# Designing a minibinder for an NADPH-dependent FMN reductase-like protein

Our target is an NADPH-dependent FMN reductase-like domain-containing protein from Actinomycetota.

Target sequence: MDDRPGCTLLLGSLSASSLSRTAALCAAEYLDYMCTILWPDLESLPLFNEDVEGVESAAVTALKNDVLNSELIIIFTPEHSHGIPGALENAINWLSRPMGDGCLIDRFVAVASIGPPSQDGENVCENLVRKCGDLTDRLYPTTLRIPVVQDSGEADLGDDATIDLYDWLDDLLQFTRHFKP

Starting binder sequence: SEEEEERYQRLRQMFKDLLRDELKRLRRRGKDTRAVIVRKAREVLALFRAVLERMRAGEATLETAREAVERFRRR

Predicted starting complex, target first:
């Protein structure tokens, strides 16, 4: 029986997404003792369109159910072209609806960016904090930004990034435990 | 206060250094599977939080923290 609250992990995409996926896997293992981990497939979502928001595909319904069954949403993303990766932004648009009654209301949201050292993740994190801050009062204000040098095809955070990730997750958990609405 | 924040950051760094040393030890022994790394991280961070709580209550110092780290390393 699993009475643990849900934690939904939202991934950015593309080749840097394997580093984001590796970080999310590490996070899932760290959080497993207290959370049920949910992994919606963002690549299967239709493109959001305001005119059809009331007609949801099975993929959109599954995404919304994962989030509604979660107390904590953690976003792991690279920075692409100084913006939010398209699949991730699309998912957040679906989660924001219906306007004023979206899925992120009363849920904690935290943002981590993983990418090369030349892109420190500040822009994508600022954009996500702004976008998600309009959708929940429980945004964790401290973003994690992990520079990773990828000199081969394998996604490996290395010891320093792993330590920083786990330290950040521990701080995030303290934030959720001591939050007062 | 700025003094409390400085002590917090020094304590935090002390425990990050401990975890780094523990990960190196696991790698040397060929025991650095993801599950083992996660368990070690939980142990180190739990100790960090326990020491931090005592320091905030005025019941421990950075020297007390160093002693706790040294005991952990000797396990």
């Amino acid at each position: 029986m699993d009475d643990r609250p849900g934690c939904t992990l939202l991934l950015g995409s593309l080749s840097a997404s394997s580093l984001s996926r590796t970080a999310a896997l590490c996070a899932a293992e760290y959080l497993d003792y207290m959370c049920t981990i949910l992994w919606p497939d963002l690549e299967s979502l239709p493109l959001f369109n305001e005119d059809v928001e009331g007609v949801e595909s099975a993929a959109v319904t599954a995404l919304k159910n994962d989030v509604l069954n979660s107390e904590l949403i953690i976003i792991f993303t690279p920075e692409h072209s100084h913006g939010i990766p398209g699949a991730l932004e699309n998912a957040i648009n679906w989660l924001s609806r219906p306007m004023g009654d979206g899925c992120l209301i009363d849920r904690f949201v935290a943002v981590a960016s993983i990418g090369p050292p030349s892109q420190d993740g500040e822009n994508v994190c600022e954009n996500l904090v702004r976008k998600c801050g309009d959708l929940t009062d429980r945004l964790y204000p401290t973003t994690l930004r992990i520079p990773v040098v990828q000199d081969s095809g394998e996604a490996d955070l290395g010891d320093d990034a792993t330590i920083d990730l786990y330290d950040w997750l521990d701080d995030l958990l303290q934030f959720t435990r001591h939050f007062k609405p | 206060s700025e003094e409390e924040e400085e002590r917090y950051q020094r304590l935090r760094q002390m425990f990050k250094d401990l975890l780094r040393d523990e990960l190196k030890r696991l790698r040397r022994r060929g025991k650095d599977t993801r599950a083992v790394i996660v368990r070690k991280a939980r142990e180190v961070l739990a100790l960090f939080r326990a020491v931090l709580e005592r320091m905030r209550a005025g019941e421990a110092t950075l020297e007390t923290a160093r002693e706790a780290v040294e005991r952990f390393r000797r396990r």

Every structure and outcome we discuss comes from computation, not from experiment.

## 1. R12K

We begin on the binder's first helix, where Arg12 rests against the target's Asp167 and forms salt bridges with it and Asp171. Given R12K, the design is expected to surpass the starting binder in binding the target.

Lysine keeps the positive charge and the same contacts, so these don't explain the gain. This design becomes the template, our best so far, on which further substitutions are made.

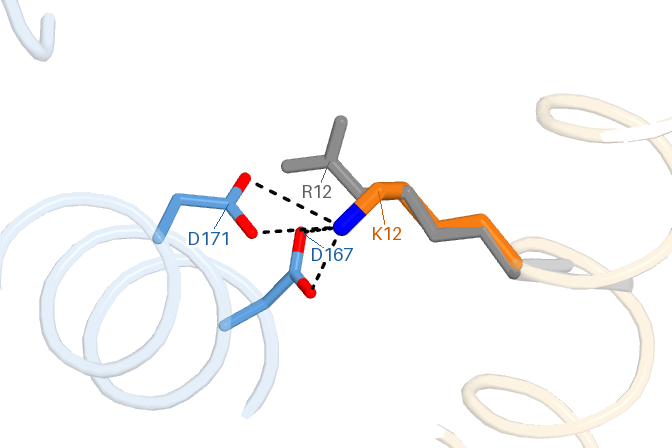
R12K beside the target's Asp167 and Asp171, with the old side chain gray, the new one orange and target residues blue. Throughout, dashed lines are the polar contacts of just the one model drawn; the text follows the consensus of the predictions, so the two can differ.

## 2. Y8W and R42P

The binder's Tyr8 only grazes the target's Asp171. Arg42, on the second helix, lies against the target's Tyr30 and Tyr33 and hydrogen-bonds to the Tyr30 backbone. Predicted binding, given Y8W and R42P, drops sharply.

No reliable complex emerges. Proline is the likelier culprit, since it disrupts helices and cannot replace arginine's contacts, but we can't separate the two substitutions.

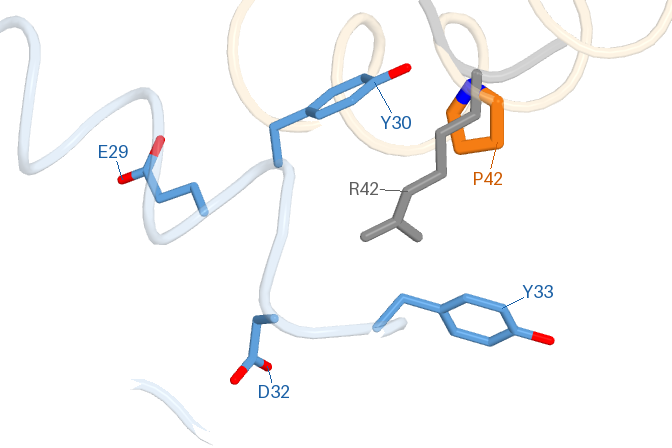
R42P laid onto the template's pose, near the target's Glu29, Tyr30, Asp32 and Tyr33.

## 3. L19G

Next comes the binder's Leu19, which sits against the target's Ile163. L19G renders the binder far less potent in the prediction.

Glycine hardly reaches Ile163, and new contacts from the binder's Arg20 and Leu23 don't compensate. We probably lose both hydrophobic packing and helix stability.

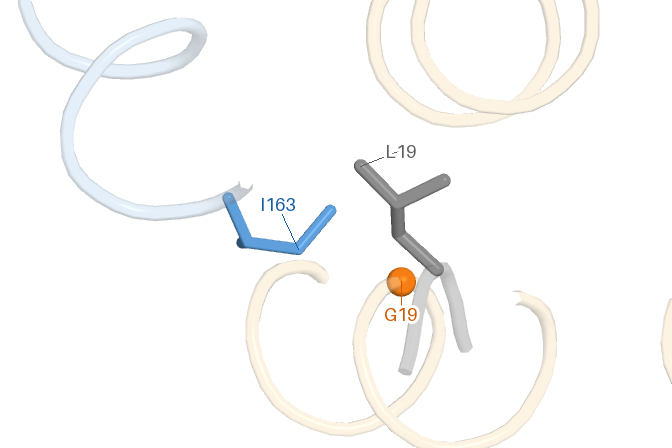
L19G beside the target's Ile163.

## 4. K24R and V38H

The binder's Lys24 just brushes the target's Asp159, while Val38 nestles against the target's Glu29, Tyr30 and Tyr166. With K24R and V38H, the modelled complex seems much more loosely bound.

Arg24 makes no lasting contact. His38 keeps valine's partners and even adds a hydrogen bond to Tyr166. A bulky polar ring may suit this spot poorly, though neither substitution is tried alone.

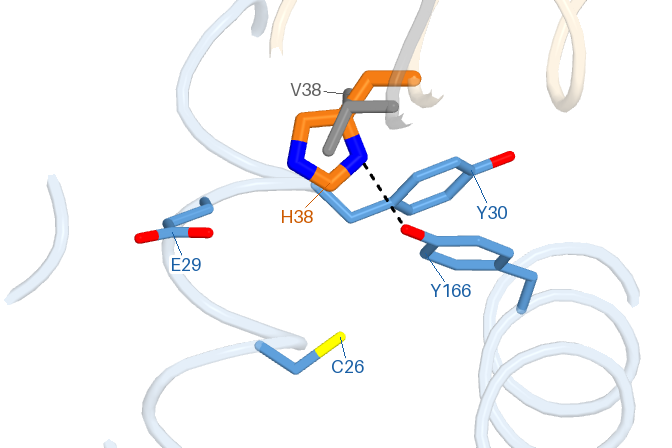
V38H among the target's Cys26, Glu29, Tyr30 and Tyr166.

## 5. L23F and L45F

Now take two binder leucines. Leu23 touches the target's Asp159 and Ile163, and Leu45 touches its Tyr30, Tyr166 and Asp170. Owing to L23F and L45F, the complex is predicted to strengthen.

Phe23 additionally reaches the target's Thr162, while Phe45 trades Tyr30 for Asp167. Broader coverage at position 23 is a plausible reason, but the credit belongs to the pair. This is our new template.

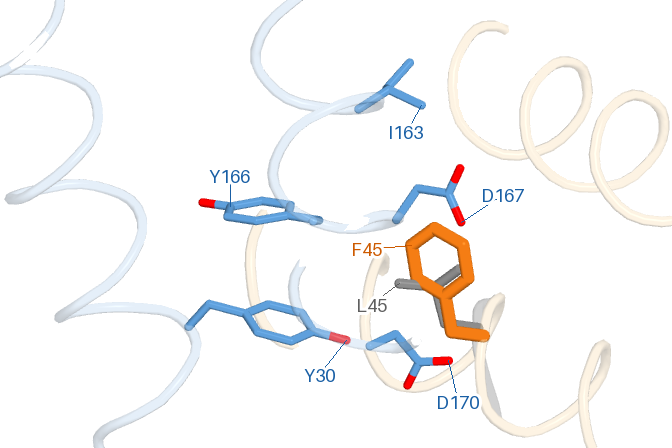
L45F among the target's Tyr30, Ile163, Tyr166, Asp167 and Asp170.

## 6. F23L and R49L

The binder's Phe23 covers the target's Asp159, Thr162 and Ile163. Arg49 forms a salt bridge with the target's Asp170 and touches Gln174, though it also lies near the like-charged Arg177. Given F23L and R49L, the design is expected to fall short of the template in binding.

Leu23 gives up Thr162, and Leu49 keeps only Gln174. Either loss could outweigh any relief from charge repulsion.

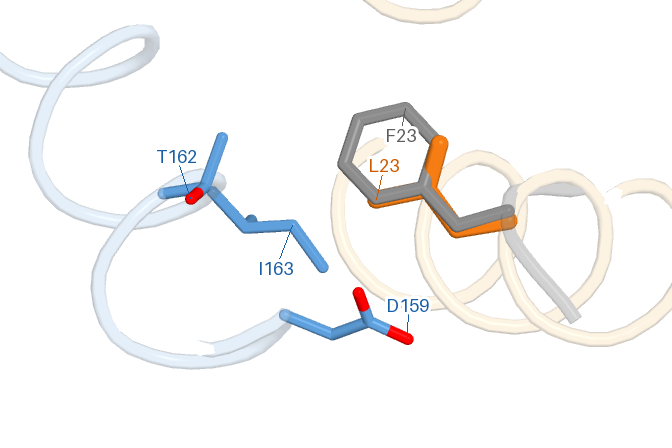
F23L beside the target's Asp159, Thr162 and Ile163.

## 7. F48Y

The binder's Phe48 has no consistent contact with the target. Computed binding, given F48Y, stays about level.

Tyrosine doesn't engage the target either, so its hydroxyl apparently has little to offer. A hydrogen bond from the binder's Tyr8 to the target's Asp171 disappears at no evident cost. We keep the template.

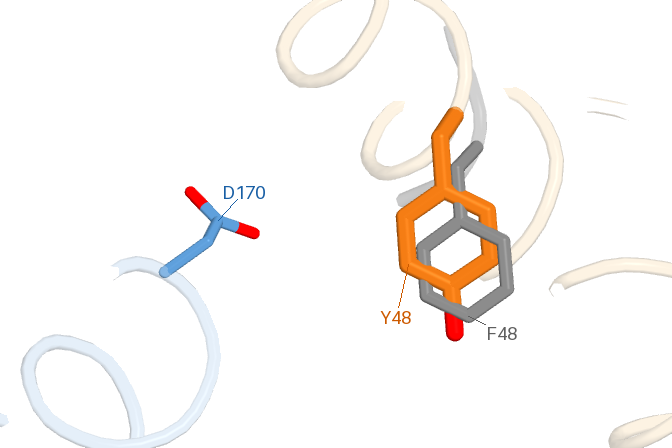
F48Y near the target's Asp170.

## 8. F23M and V38A

We return to the binder's Phe23, on the target's Asp159, Thr162 and Ile163, and to Val38, on its Glu29 and Tyr30. Together, F23M and V38A render the binder more potent in the prediction.

Both new residues keep those partners. Meanwhile, the binder's Arg34 loses its salt bridge to Glu29 but settles against the target's Leu25 and Cys26. Perhaps flexible methionine and small alanine let the helices seat more comfortably, though we can't apportion the gain. We carry both forward as the template.

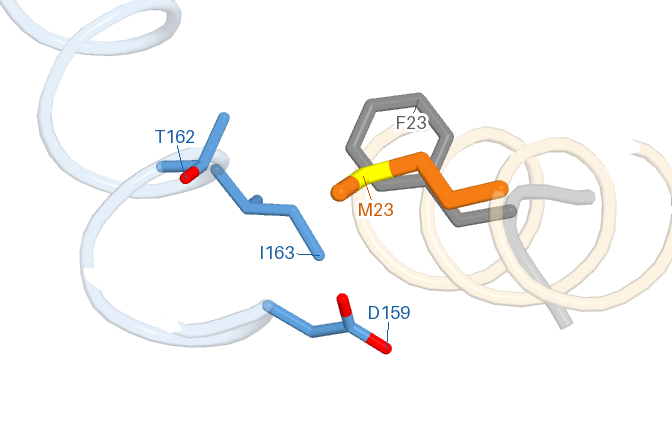
F23M beside the target's Asp159, Thr162 and Ile163.

## 9. R20K

The binder's Arg20 pairs with the target's Asp160 and leans on Ile163. With R20K, the modelled complex seems about as tightly bound as before.

Lysine preserves both interactions, presumably because it also offers a long hydrocarbon stem with a charged tip. The template retains arginine.

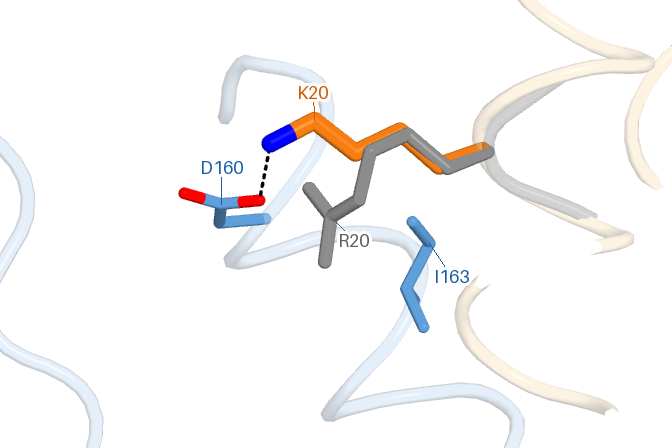
R20K beside the target's Asp160 and Ile163.

## 10. F45W

The binder's Phe45 lies across the target's Tyr166, Asp167 and Asp170. After F45W, the complex is predicted to hold together much as before.

Tryptophan keeps all three contacts and adds the target's Tyr30. There seems to be room for a larger ring but no reward for it, so phenylalanine stays.

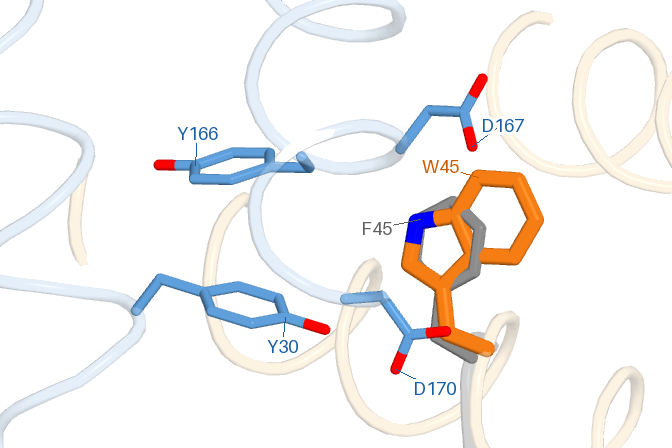
F45W among the target's Tyr30, Tyr166, Asp167 and Asp170.

## 11. F45L

What about a smaller residue on that same Tyr166, Asp167 and Asp170 patch of the target? Given F45L, the design is expected to roughly equal the template in binding.

Leucine touches Tyr30, Tyr166 and Asp170, and the binder's Lys16 loses a salt bridge to Asp167. With three hydrophobic residues performing alike here, we can suspect that position 23 drove the gain in design 5. The template is unchanged.

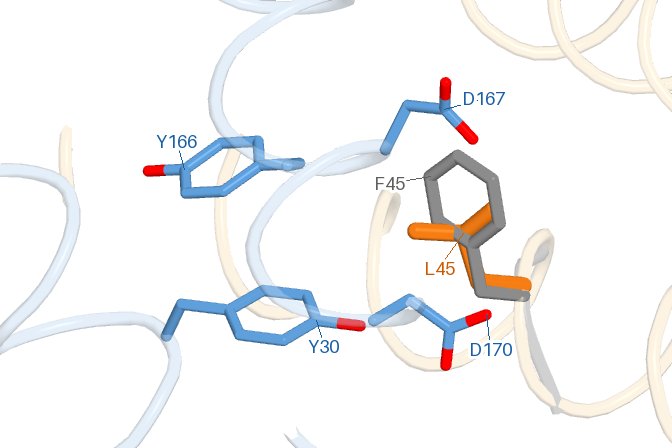
F45L among the target's Tyr30, Tyr166, Asp167 and Asp170.

## 12. R20Y and A35N

The binder's Arg20, remember, engages the target's Asp160 and Ile163, while Ala35 only skims its Glu29. Predicted binding, given R20Y and A35N, holds roughly steady.

Tyr20 forfeits the salt bridge but lies against Asp159 and Ile163, and Asn35 remains marginal. Packing may therefore stand in for charge at position 20. Neither substitution is kept.

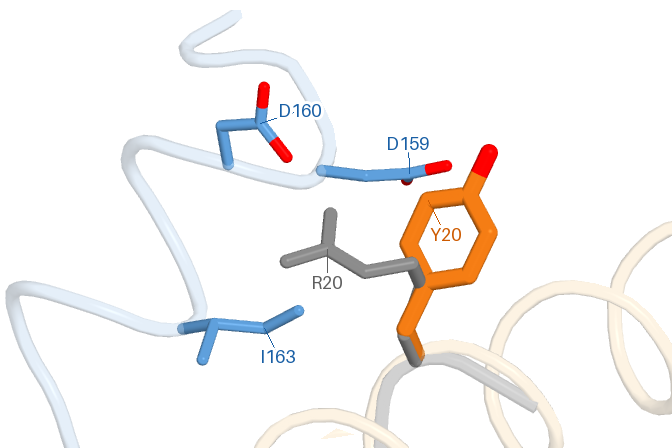
R20Y beside the target's Asp159, Asp160 and Ile163.

## 13. M23K and A38V

The binder's Met23 spans the target's Asp159, Thr162 and Ile163, and Ala38 meets its Glu29 and Tyr30. M23K and A38V render the binder far less potent in the prediction.

We get no trustworthy binding arrangement. Earlier templates tolerated Val38, so suspicion falls on lysine. Even with an aspartate nearby, placing a charge against Ile163 may be costly.

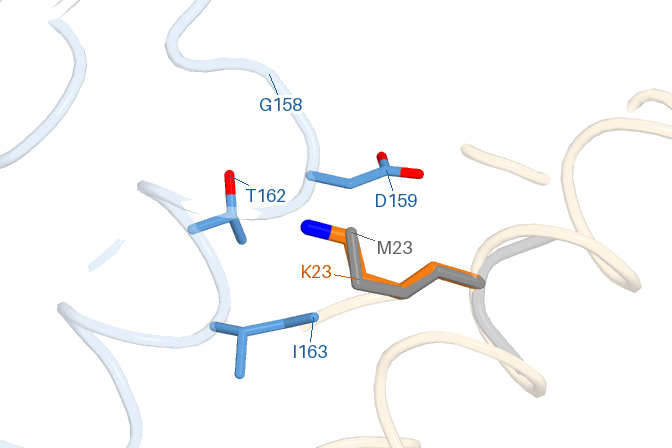
M23K laid onto the template's pose, near the target's Gly158, Asp159, Thr162 and Ile163.

## 14. K12R and E53D

The binder's Lys12 rests on the target's Asp167 and bridges to both Asp167 and Asp171, while Glu53 has no regular target partner. With K12R and E53D, the modelled complex seems about as tightly bound.

Arginine keeps both salt bridges, though not the packing, and Asp53 stays unengaged. Lysine's advantage in design 1 may thus depend on context. We stay with the template.

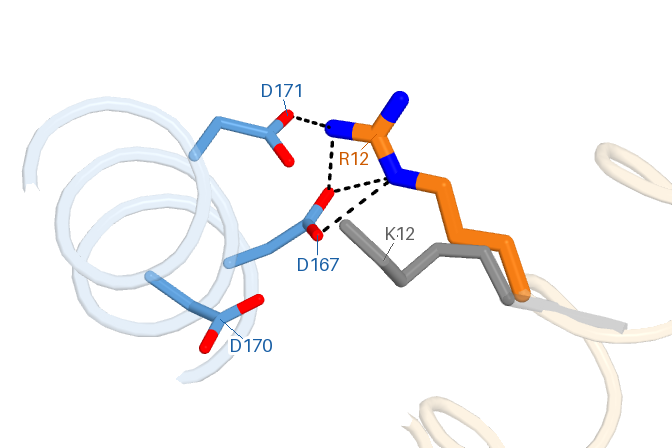
K12R beside the target's Asp167, Asp170 and Asp171.

## 15. K12Q

Now we remove the charge that pairs the binder's Lys12 with the target's Asp167 and Asp171. After K12Q, the complex is predicted to remain about as strong.

Glutamine loses the salt bridges but still rests on Asp167 and hydrogen-bonds to it. A long polar side chain apparently suffices, though the template keeps lysine.

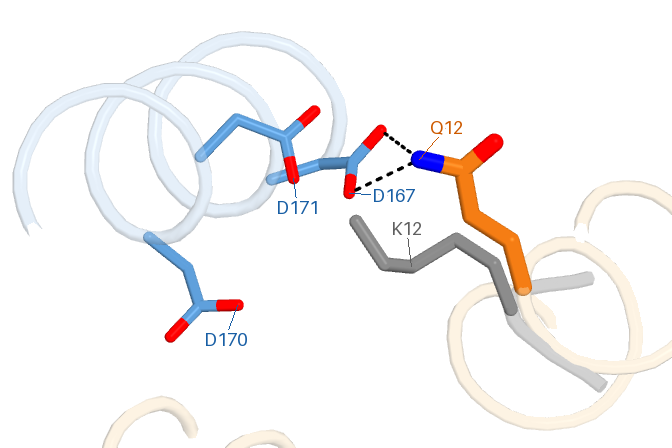
K12Q beside the target's Asp167, Asp170 and Asp171.

## 16. K12N and L19M

Here we change both the binder's Lys12, partner to the target's Asp167 and Asp171, and Leu19, its contact with Ile163. Given K12N and L19M, the design is expected to fall far short of the template in binding.

No dependable complex is found. Asparagine may be too short to reach the aspartates, methionine may fit less well than leucine, or both.

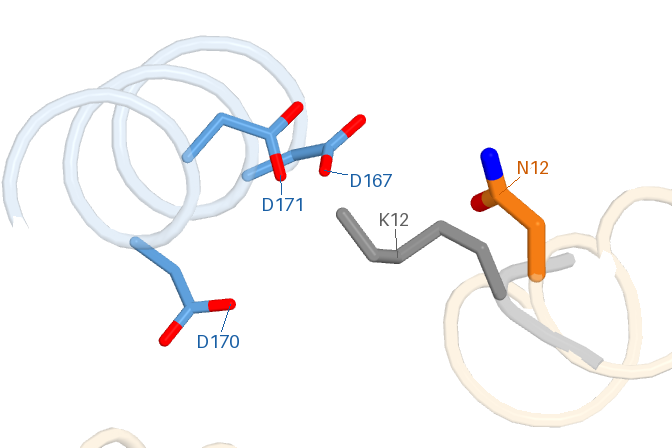
K12N laid onto the template's pose, near the target's Asp167, Asp170 and Asp171.

## 17. K12A

This substitution trims the binder's Lys12, with its links to the target's Asp167 and Asp171, to a methyl group. Computed binding, given K12A, drops steeply.

Alanine holds no steady contact, and the binder shifts. Its Tyr8 loses the hydrogen bond to Asp171, and its Lys16 loses the salt bridge to the target's Asp164. We can infer that a long polar residue here helps hold the first helix in place.

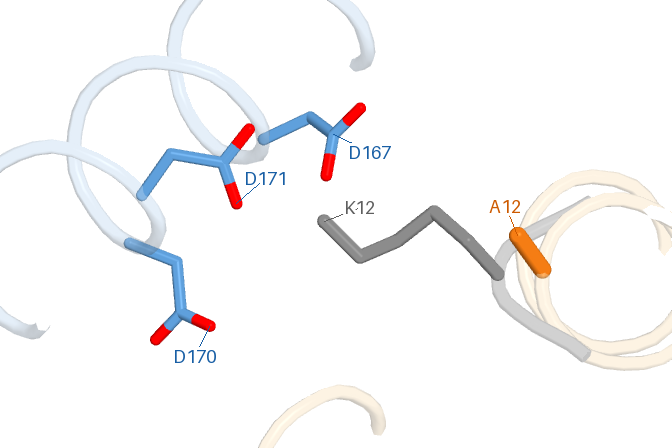
K12A beside the target's Asp167, Asp170 and Asp171.

## What this target wants from a binder

The best overall is design 8, carrying R12K, L23M, V38A and L45F relative to the start. It is predicted to bind far better than the starting binder, with a confidently modelled interface.

Final binder sequence: SEEEEERYQRLKQMFKDLLRDEMKRLRRRGKDTRAVIARKAREVFALFRAVLERMRAGEATLETAREAVERFRRR

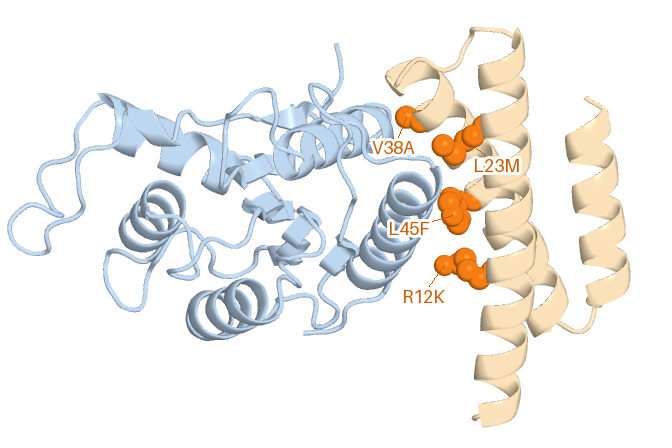
The final complex, with the target pale blue, the binder pale orange and side chains that differ from the start as orange spheres.

The predictions favor hydrophobic packing flanked by basic residues along the target's acidic helix. On the binder's first helix, they favor leucine at 19 and methionine, or earlier phenylalanine, at 23, covering the target's Ile163. Position 12 needs a long polar side chain that reaches the target's Asp167: lysine, arginine or glutamine. The binder's Lys16, Arg20 and Arg27 meet further aspartates, although position 20 also accepts lysine or tyrosine.

On the second helix, the favored design has a small residue at 38, against the target's Glu29 and Tyr30, and a sizeable hydrophobic one at 45, against its Tyr166. The binder's Arg34, Ala41, Arg42 and Arg49 complete this face, though none is changed on its own.

The clearest things to avoid are alanine at 12 and glycine at 19. With less certainty, because each comes with another substitution, the predictions also discourage asparagine at 12, methionine at 19, lysine at 23, histidine at 38, proline at 42 and leucine at 49.